The target is the YajC subunit of preprotein translocase, with the sequence: MINVGQQVVTSKGRYGRVIDVNNSSSELKVLVKIGTKNYWILESQLTPATHIVRVKVEYEIDYCGKSITDSLEVALKRDTVLYNDNVNYLAQLCKDKVERQLEMEVKVKQIKIS

The starting design is a 78-residue minibinder: QSSSSNEKVSTKGLSKRARRVVIRLFREALKSERKFFEAVREELKRHGAKFIRALVIFLPNKYQDEVEKLIEEFEKAQ

In silico complex, binder last:
Amino acid sequence: MINVGQQVVTSKGRYGRVIDVNNSSSELKVLVKIGTKNYWILESQLTPATHIVRVKVEYEIDYCGKSITDSLEVALKRDTVLYNDNVNYLAQLCKDKVERQLEMEVKVKQIKIS
Amino acid sequence: QSSSSNEKVSTKGLSKRARRVVIRLFREALKSERKFFEAVREELKRHGAKFIRALVIFLPNKYQDEVEKLIEEFEKAQ
Repeated sequence: MINVGQQVVTSKGRYGRVIDVNNSSSELKVLVKIGTKNYWILESQLTPATHIVRVKVEYEIDYCGKSITDSLEVALKRDTVLYNDNVNYLAQLCKDKVERQLEMEVKVKQIKIS
Repeated sequence: QSSSSNEKVSTKGLSKRARRVVIRLFREALKSERKFFEAVREELKRHGAKFIRALVIFLPNKYQDEVEKLIEEFEKAQ
């Protein structure tokens, strides 16, 4: 259950704060402040931040004589991290999330679980 | 790098806004040369010539000269 004031993570990995809940019987939508804007988002597309582990991913993009390195944070479910000792599996999950967010293929150089 | 053909450049010194522009331009370049230059023109309108000129060193080497030409054309049209 998601409540007003709660920090949540969207399906695209963005953090937000719940500022209102629509109690409509047909659809449960939650008003979430992300950055400076507010969005109505289905509760099913949100995860409480307490259920999330933040992972900093260092990645590389190669194209036509240039290699660019940058980093971003992705969210993994806490249980996935707690019950999986396979670093390669966790790295692949992070790669998939980064590539989905960036809409391009990247090479993961390092992950750091906080 | 002994056989490296790639110049490695980190975005760590760039603002968040500048990094997003660089990443977008690489994304469009991966689609096509046409998409890359369309995106360059859009970013020039959005951020101005000074901003984009500072980013040229981060872009694919083969496009850098043409991007400089586009910046100059944009400045003359102002």

The site on the target is built around two strands, Tyr59 to Tyr63 and Lys66 to Asp70, joined by a turn at Cys64 and Gly65. Beside them lie Leu102, in a helix, and the loop residues Glu103 and Met104. All structures and binding effects described here are computed predictions, and none has been measured.

In the starting design, binder Glu7, Val9 and Thr11 pair backbone to backbone with target Gly65, Ser67 and Thr69. The binder's first helix supplies Arg19, which forms a salt bridge with target Asp70, and Phe26, Arg27 and Leu30, which together cover target Tyr63, Ile68 and Met104. Binder residues 57 to 63 gather around the turn and its flanking strands. Each trial alters the best design so far, called the reference.

## Trial 1: L30H

L30H is predicted to leave binding about the same. In the binder's first helix, Leu30 rests against target Tyr63 and Met104. Histidine keeps the tyrosine contact, gives up the methionine and forms a hydrogen bond to the backbone of target Asp62. Elsewhere, binder Lys8 gains a salt bridge with target Glu60. The polar gains seem to offset the lost nonpolar contact, and the starting design remains the reference.

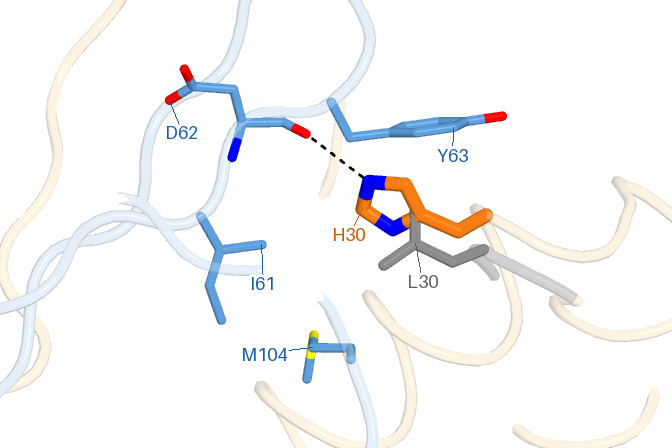
L30H beside target Ile61, Asp62, Tyr63 and Met104, with the old side chain in gray, the new one in orange and the target residues in blue. Dashes in these pictures mark polar contacts in a single prediction; the text goes by what most predictions agree on, which may be fewer bonds.

## Trial 2: K12S/Y63F

The predicted effect of K12S/Y63F is positive. Binder position 12 lies in a loop and makes no lasting target contact as either lysine or serine. In the fourth helix, the binder's Tyr63 is hydrogen-bonded to the target's own Tyr63, and phenylalanine, which lacks the hydroxyl, lies against that residue instead. Binder Val22 and Ile23 also gain contacts with target Ile68 and Ile61, respectively.

A nonpolar neighbor may suit the target tyrosine better than a hydroxyl that must shed water to bind, although the two changes are not tested separately. Both enter the reference.

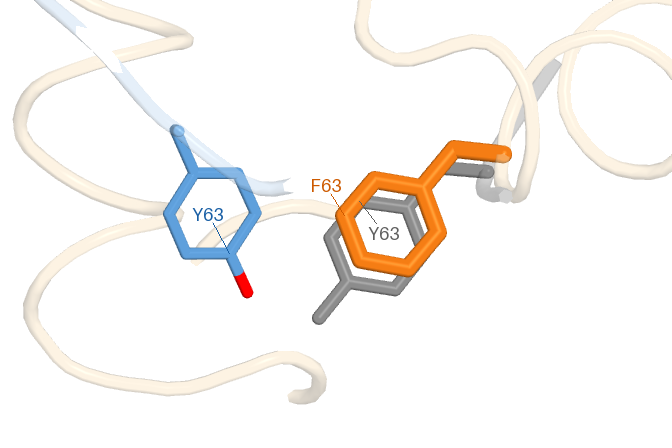
The binder change Y63F next to target Tyr63.

## Trial 3: R19I/F58L

R19I/F58L is predicted to weaken binding. Isoleucine at binder position 19 still touches target Asp70 but cannot replace the arginine's salt bridge. In the third helix, binder Phe58 meets target Ile68, whereas leucine only grazes target Lys66. The paired strand loosens too: binder Val9 loses its backbone bond to target Thr69, and binder Asn6 and Lys8 lose their hold on target Ser67. Either the missing charge or the missing ring could be responsible, and neither change is kept.

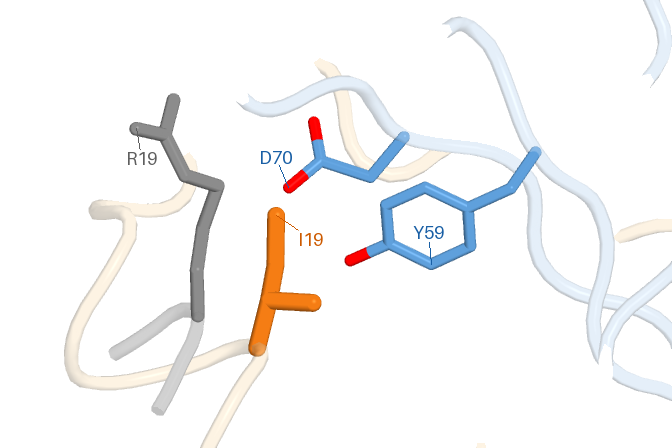
R19I with target Tyr59 and Asp70.

## Trial 4: F58D

For F58D, the predicted effect is strongly negative. The contact between binder Phe58 and target Ile68 disappears, and the aspartate only brushes target Lys66 despite their opposite charges. Some new contacts form elsewhere, but binder Asn6 lets go of target Gly65 and Ser67, and binder Glu7 loses its backbone bond to Gly65. Putting a small charged group in place of a large nonpolar ring probably disturbs the packing that holds the binding surface in shape. The reference keeps Phe58.

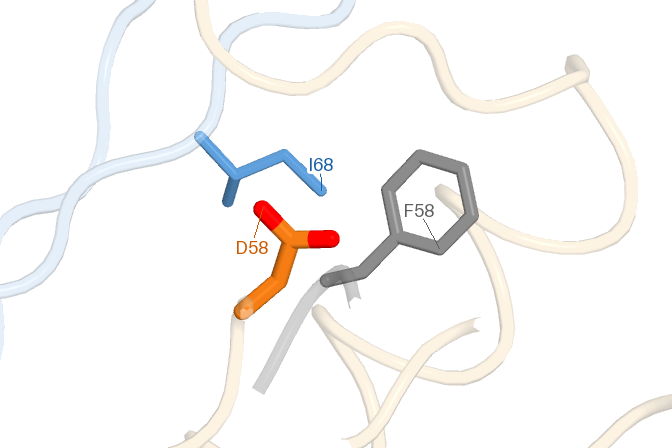
F58D near target Ile68.

## Trial 5: N61L/F63Y

N61L/F63Y has a negative predicted effect. In the binder's fourth helix, Asn61 forms a hydrogen bond to target Lys66. Leucine instead leans on target Gly65 and Lys66 and makes a backbone bond with Cys64. The tyrosine restored at binder position 63 scarcely reaches target Tyr63, and the links from binder Ile23, Arg27 and Leu59 to target Ile61, Leu102 and Lys66, respectively, are lost. The result fits a preference for phenylalanine over tyrosine, but Leu61 may share the cost. The reference is unchanged.

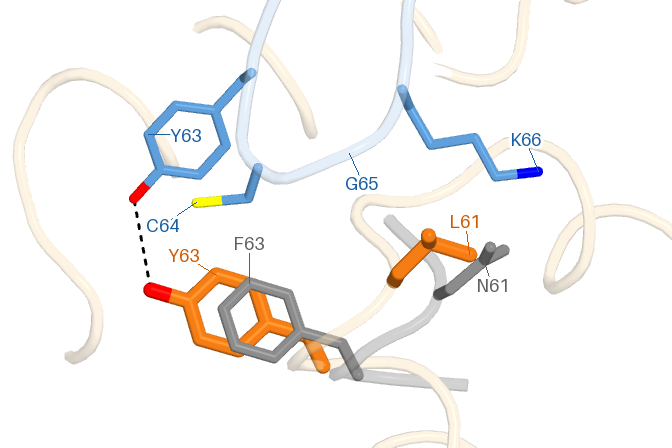
N61L/F63Y around target Tyr63, Cys64, Gly65 and Lys66.

## Trial 6: R19Q/I23F

R19Q/I23F is predicted to weaken binding greatly. In the reference, binder Arg19 pairs with target Asp70, and Ile23, one helical turn away, touches target Ile61. The variant cannot be placed reliably on the target, so there are no new contacts to interpret. Removing a charge while crowding the same helix face with a bulky ring is a plausible cause, but only an inference. Both changes are dropped.

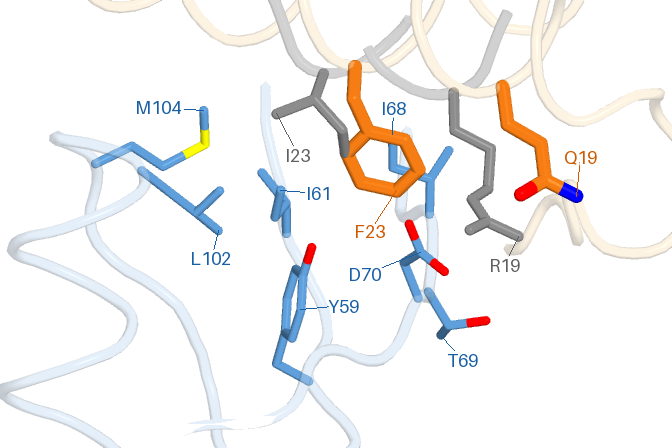
R19Q/I23F among target residues including Ile61, Ile68, Asp70 and Leu102.

## Trial 7: T11V/R19Q

With T11V/R19Q, the predicted effect is negative. Binder Thr11, in the loop after the strand, forms hydrogen bonds to target Asp70 and the backbone of Thr69. Valine retains the backbone pairing but replaces the hydroxyl's bonds with packing against target Ile68 and Asp70. Binder Gln19 hardly reaches Asp70, so that target carboxylate loses both its hydroxyl partner and its salt bridge. Binder Lys8 and Phe58 also lose contacts. The cost cannot be divided between the changes, and the reference stands.

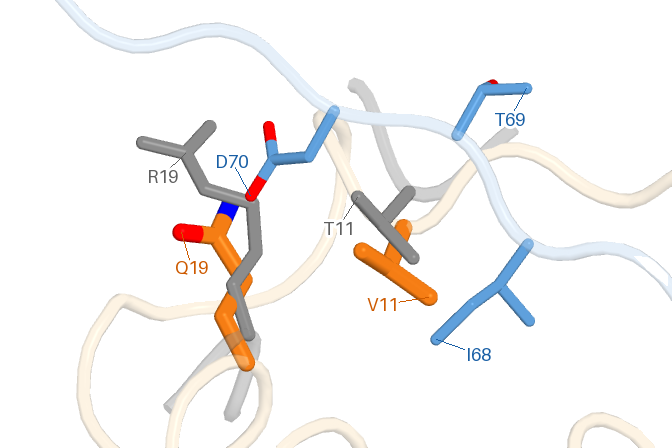
T11V/R19Q beside target Ile68, Thr69 and Asp70.

## Trial 8: S10T/F26V

S10T/F26V is predicted to weaken binding. In the binder's strand, Ser10 has only a glancing contact with target Thr69, and threonine has no persistent one. Binder Phe26 spans target Ile61, Tyr63, Lys66 and Ile68, while the smaller valine reaches only Tyr63. The salt bridge from binder Glu7 to target Lys66 and the backbone bond from binder Val9 to target Thr69 also go. Losing a ring that covers both target strands is the likelier cause, though it is not isolated. Neither change is carried forward.

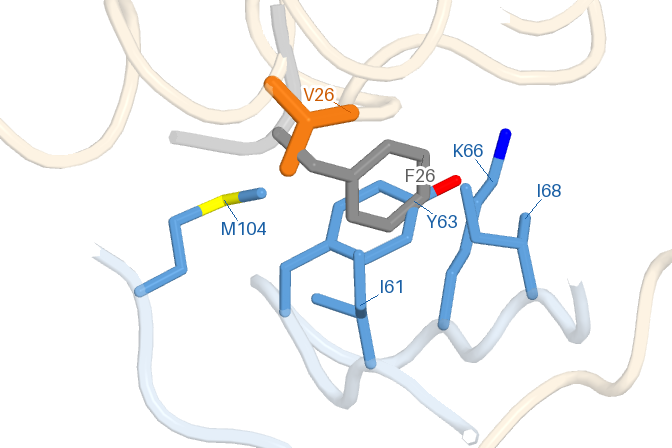
F26V with target Ile61, Tyr63, Lys66, Ile68 and Met104.

## Trial 9: I23T/F58V/L59A

The predicted effect of I23T/F58V/L59A is strongly negative. In the reference, binder Ile23 and Phe58 touch target Ile61 and Ile68, respectively, and the backbone of binder Leu59, in a loop, bonds to target Lys66. The variant yields no trustworthy bound arrangement, so its contacts cannot explain the result. All three changes remove nonpolar bulk, which may undermine the binder's core as well as its interface. The reference stays as it is.

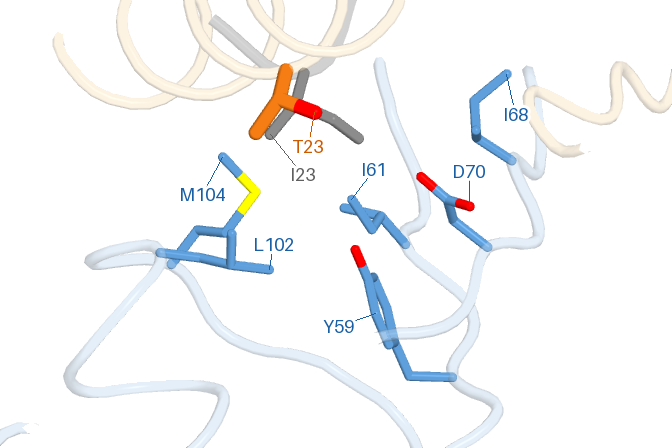
I23T among target residues including Tyr59, Ile61, Ile68 and Leu102.

## Trial 10: S5D/L30K/F63A

S5D/L30K/F63A has a neutral predicted effect. Near the binder's N terminus, Asp5 loses the faint contact that serine makes with target Gly65. Binder Lys30 lies along target Tyr63 and Met104, as leucine does, and adds a hydrogen bond to the backbone of target Glu105. Binder Ala63 no longer reaches target Tyr63, while binder Ser3 gains a bond to target Lys107. The Phe63 ring is either dispensable or compensated for here. None of the changes is kept.

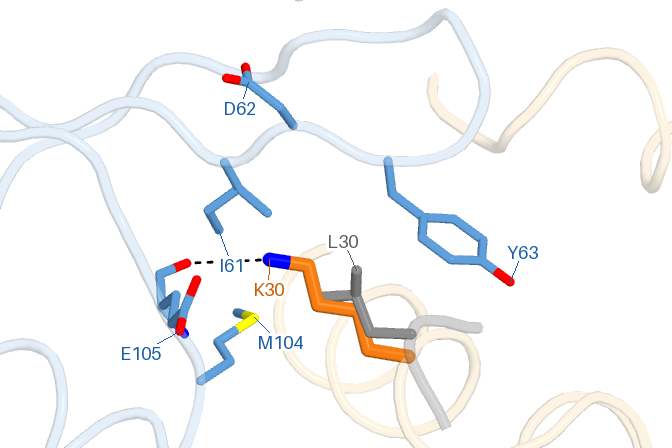
L30K near target Ile61, Asp62, Tyr63, Met104 and Glu105.

## Trial 11: L30H

L30H, now on the reference carrying K12S/Y63F, again leaves predicted binding essentially unchanged. As before, binder His30 trades leucine's contact with target Met104 for a hydrogen bond to the backbone of target Asp62 and stays against target Tyr63. The position appears to accept different chemistries that keep the tyrosine covered. The reference retains Leu30.

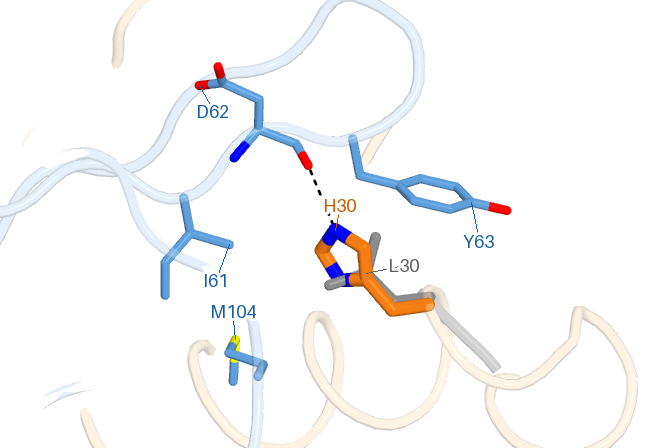
L30H with target Ile61, Asp62, Tyr63 and Met104.

## Trial 12: E68R

E68R makes no appreciable difference to predicted binding. Neither glutamate nor arginine at this position in the binder's fourth helix engages the target consistently, which probably explains why the charge reversal is tolerated. Binder Val22 and Phe58 lose their contacts with target Ile68 at no evident cost, suggesting that the value of Phe58 lies in something other than that direct contact. The change is not adopted.

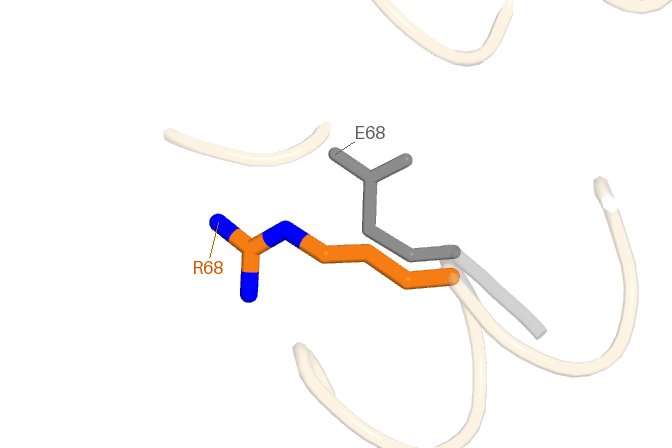
E68R on the binder, with no target residue close enough to be drawn.

## Trial 13: R27Q

R27Q is predicted to weaken binding. From the first helix, binder Arg27 forms a hydrogen bond to the backbone of target Leu102 and lies across Glu103 and Met104. Glutamine retains only the Met104 contact, and binder Lys8 and Thr11 lose their links to target Ser67 and Asp70, respectively. This single change shows that arginine is the preferred residue of the two, probably because its length carries a hydrogen-bond donor to a carbonyl that glutamine cannot reach. Arg27 stays.

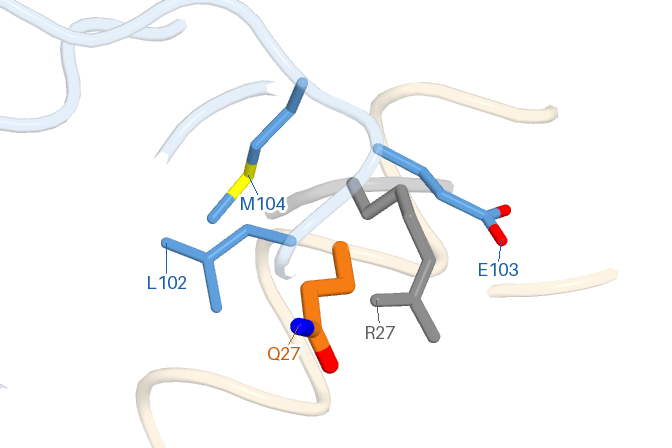
R27Q beside target Leu102, Glu103 and Met104.

## Trial 14: N6Y/E7W

N6Y/E7W has a large negative predicted effect. Binder Asn6, just before the strand, touches target Gly65 and Lys66 and bonds to Ser67, whereas tyrosine finds no stable partner. Binder Trp7 keeps the backbone bond to target Ser67 and rests against Gly65, but loses glutamate's backbone bond to Gly65 and its salt bridge with target Lys66. Together, the two aromatic residues appear to fray this end of the strand pairing. Both are discarded.

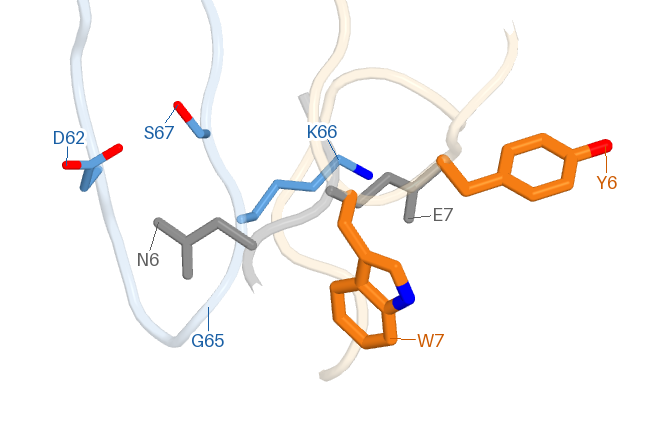
N6Y/E7W with target Asp62, Gly65, Lys66 and Ser67.

## Trial 15: E7D/L30H/I57P

E7D/L30H/I57P is predicted to strengthen binding. Binder Asp7 preserves glutamate's backbone pairing and its salt bridge with target Lys66. Binder His30 again exchanges target Met104 for the backbone of Asp62, and binder Pro57, in the third helix, keeps isoleucine's backbone bond to target Lys66. Binder Val22, Ile23 and Phe58 lose nonpolar contacts with the target.

The contacts do not explain the gain. L30H alone is neutral, which points to the other changes or to the combination. A shorter acid and a rigid proline might hold the same interactions with less loss of flexibility on binding. All three changes enter the reference.

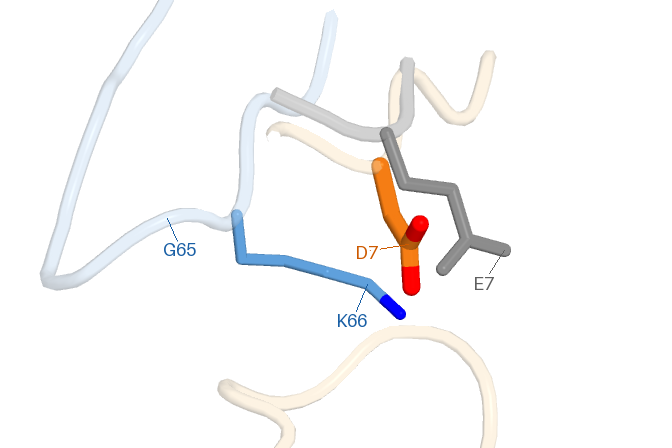
E7D next to target Gly65 and Lys66.

## Trial 16: T11I

For T11I, the predicted effect is positive. Binder Ile11 keeps threonine's backbone pairing with target Thr69 and its contact with Ile68. It gives up the hydroxyl's bonds to Thr69 and Asp70 and settles against Asp70 instead, while binder Ile23 gains contacts with target Ile61 and Leu102. Fuller nonpolar packing seems to outweigh the lost hydrogen bonds. This suggests that R19Q is the costly change in trial 7, although valine is smaller and need not behave like isoleucine. Ile11 joins the reference.

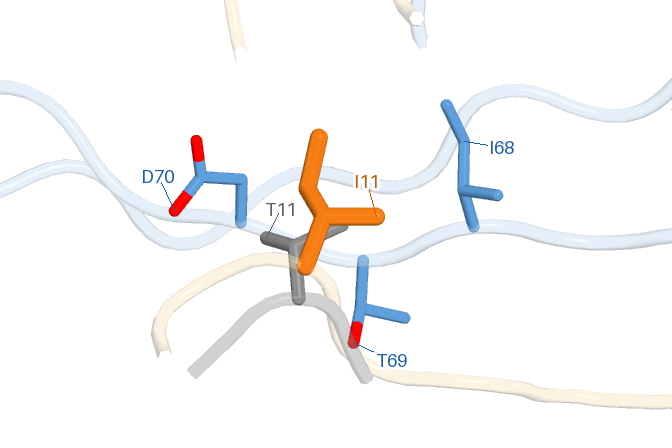
T11I beside target Ile68, Thr69 and Asp70.

## Trial 17: N6M

N6M is predicted to neither strengthen nor weaken binding appreciably. Binder Asn6 touches target Gly65 and forms a hydrogen bond to Ser67. Methionine loses that bond but stretches along target Gly65, Lys66 and Ser67, and binder Val9 gains a contact with target Ile68. The broader packing apparently balances the lost bond, and the reference keeps Asn6.

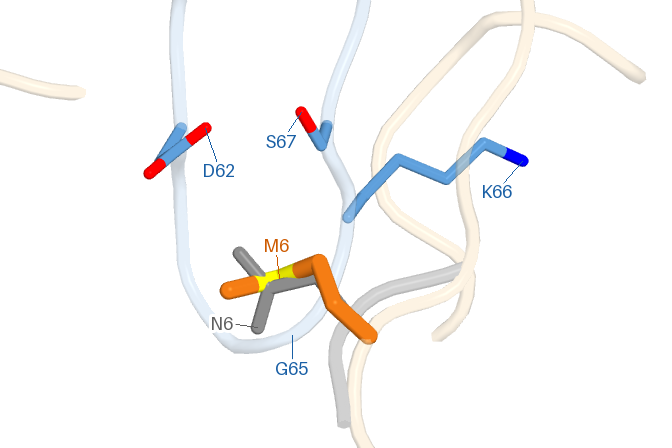
N6M with target Asp62, Gly65, Lys66 and Ser67.

## The final design and the target's preferences

The best design is the one from trial 16: QSSSSNDKVSISGLSKRARRVVIRLFREAHKSERKFFEAVREELKRHGAKFIRALVPFLPNKFQDEVEKLIEEFEKAQ

It carries E7D/T11I/K12S/L30H/I57P/Y63F. Its interface is modelled with confidence, and it is predicted to bind much more strongly than the starting design.

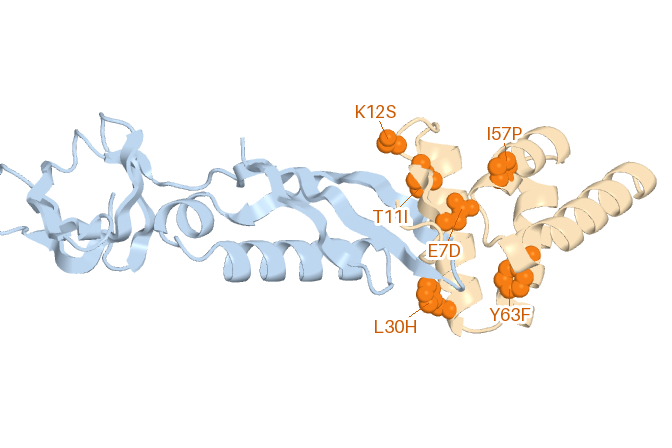
The whole final complex, with the target in pale blue, the binder in pale orange and the side chains that differ from the start as orange spheres.

The predictions favor a binder that pairs its backbone with target Gly65, Ser67 and Thr69 through positions 7, 9 and 11. Along this stretch, they favor an acid at position 7 facing target Lys66 and an isoleucine at position 11 against target Ile68. On the first helix, the favored pattern is Arg19 opposite target Asp70, Ile23 against target Ile61 and Leu102, Phe26 across both target strands, and Arg27 reaching the backbone of target Leu102. Of these four, only Arg27 is tested on its own.

There is more freedom around target Tyr63. Binder position 30 accepts leucine, histidine or, in combination, lysine, and designs with phenylalanine at binder position 63 fare better than their counterparts with tyrosine, though other changes accompany each comparison. Binder Phe58 is worth keeping despite having no steady contact in the final interface, probably because it supports the fold. The predictions argue against an acid at position 58 and, from combined changes, against bulky aromatics at positions 6 and 7, loss of the charge at 19, and smaller side chains at 23, 26 and 58.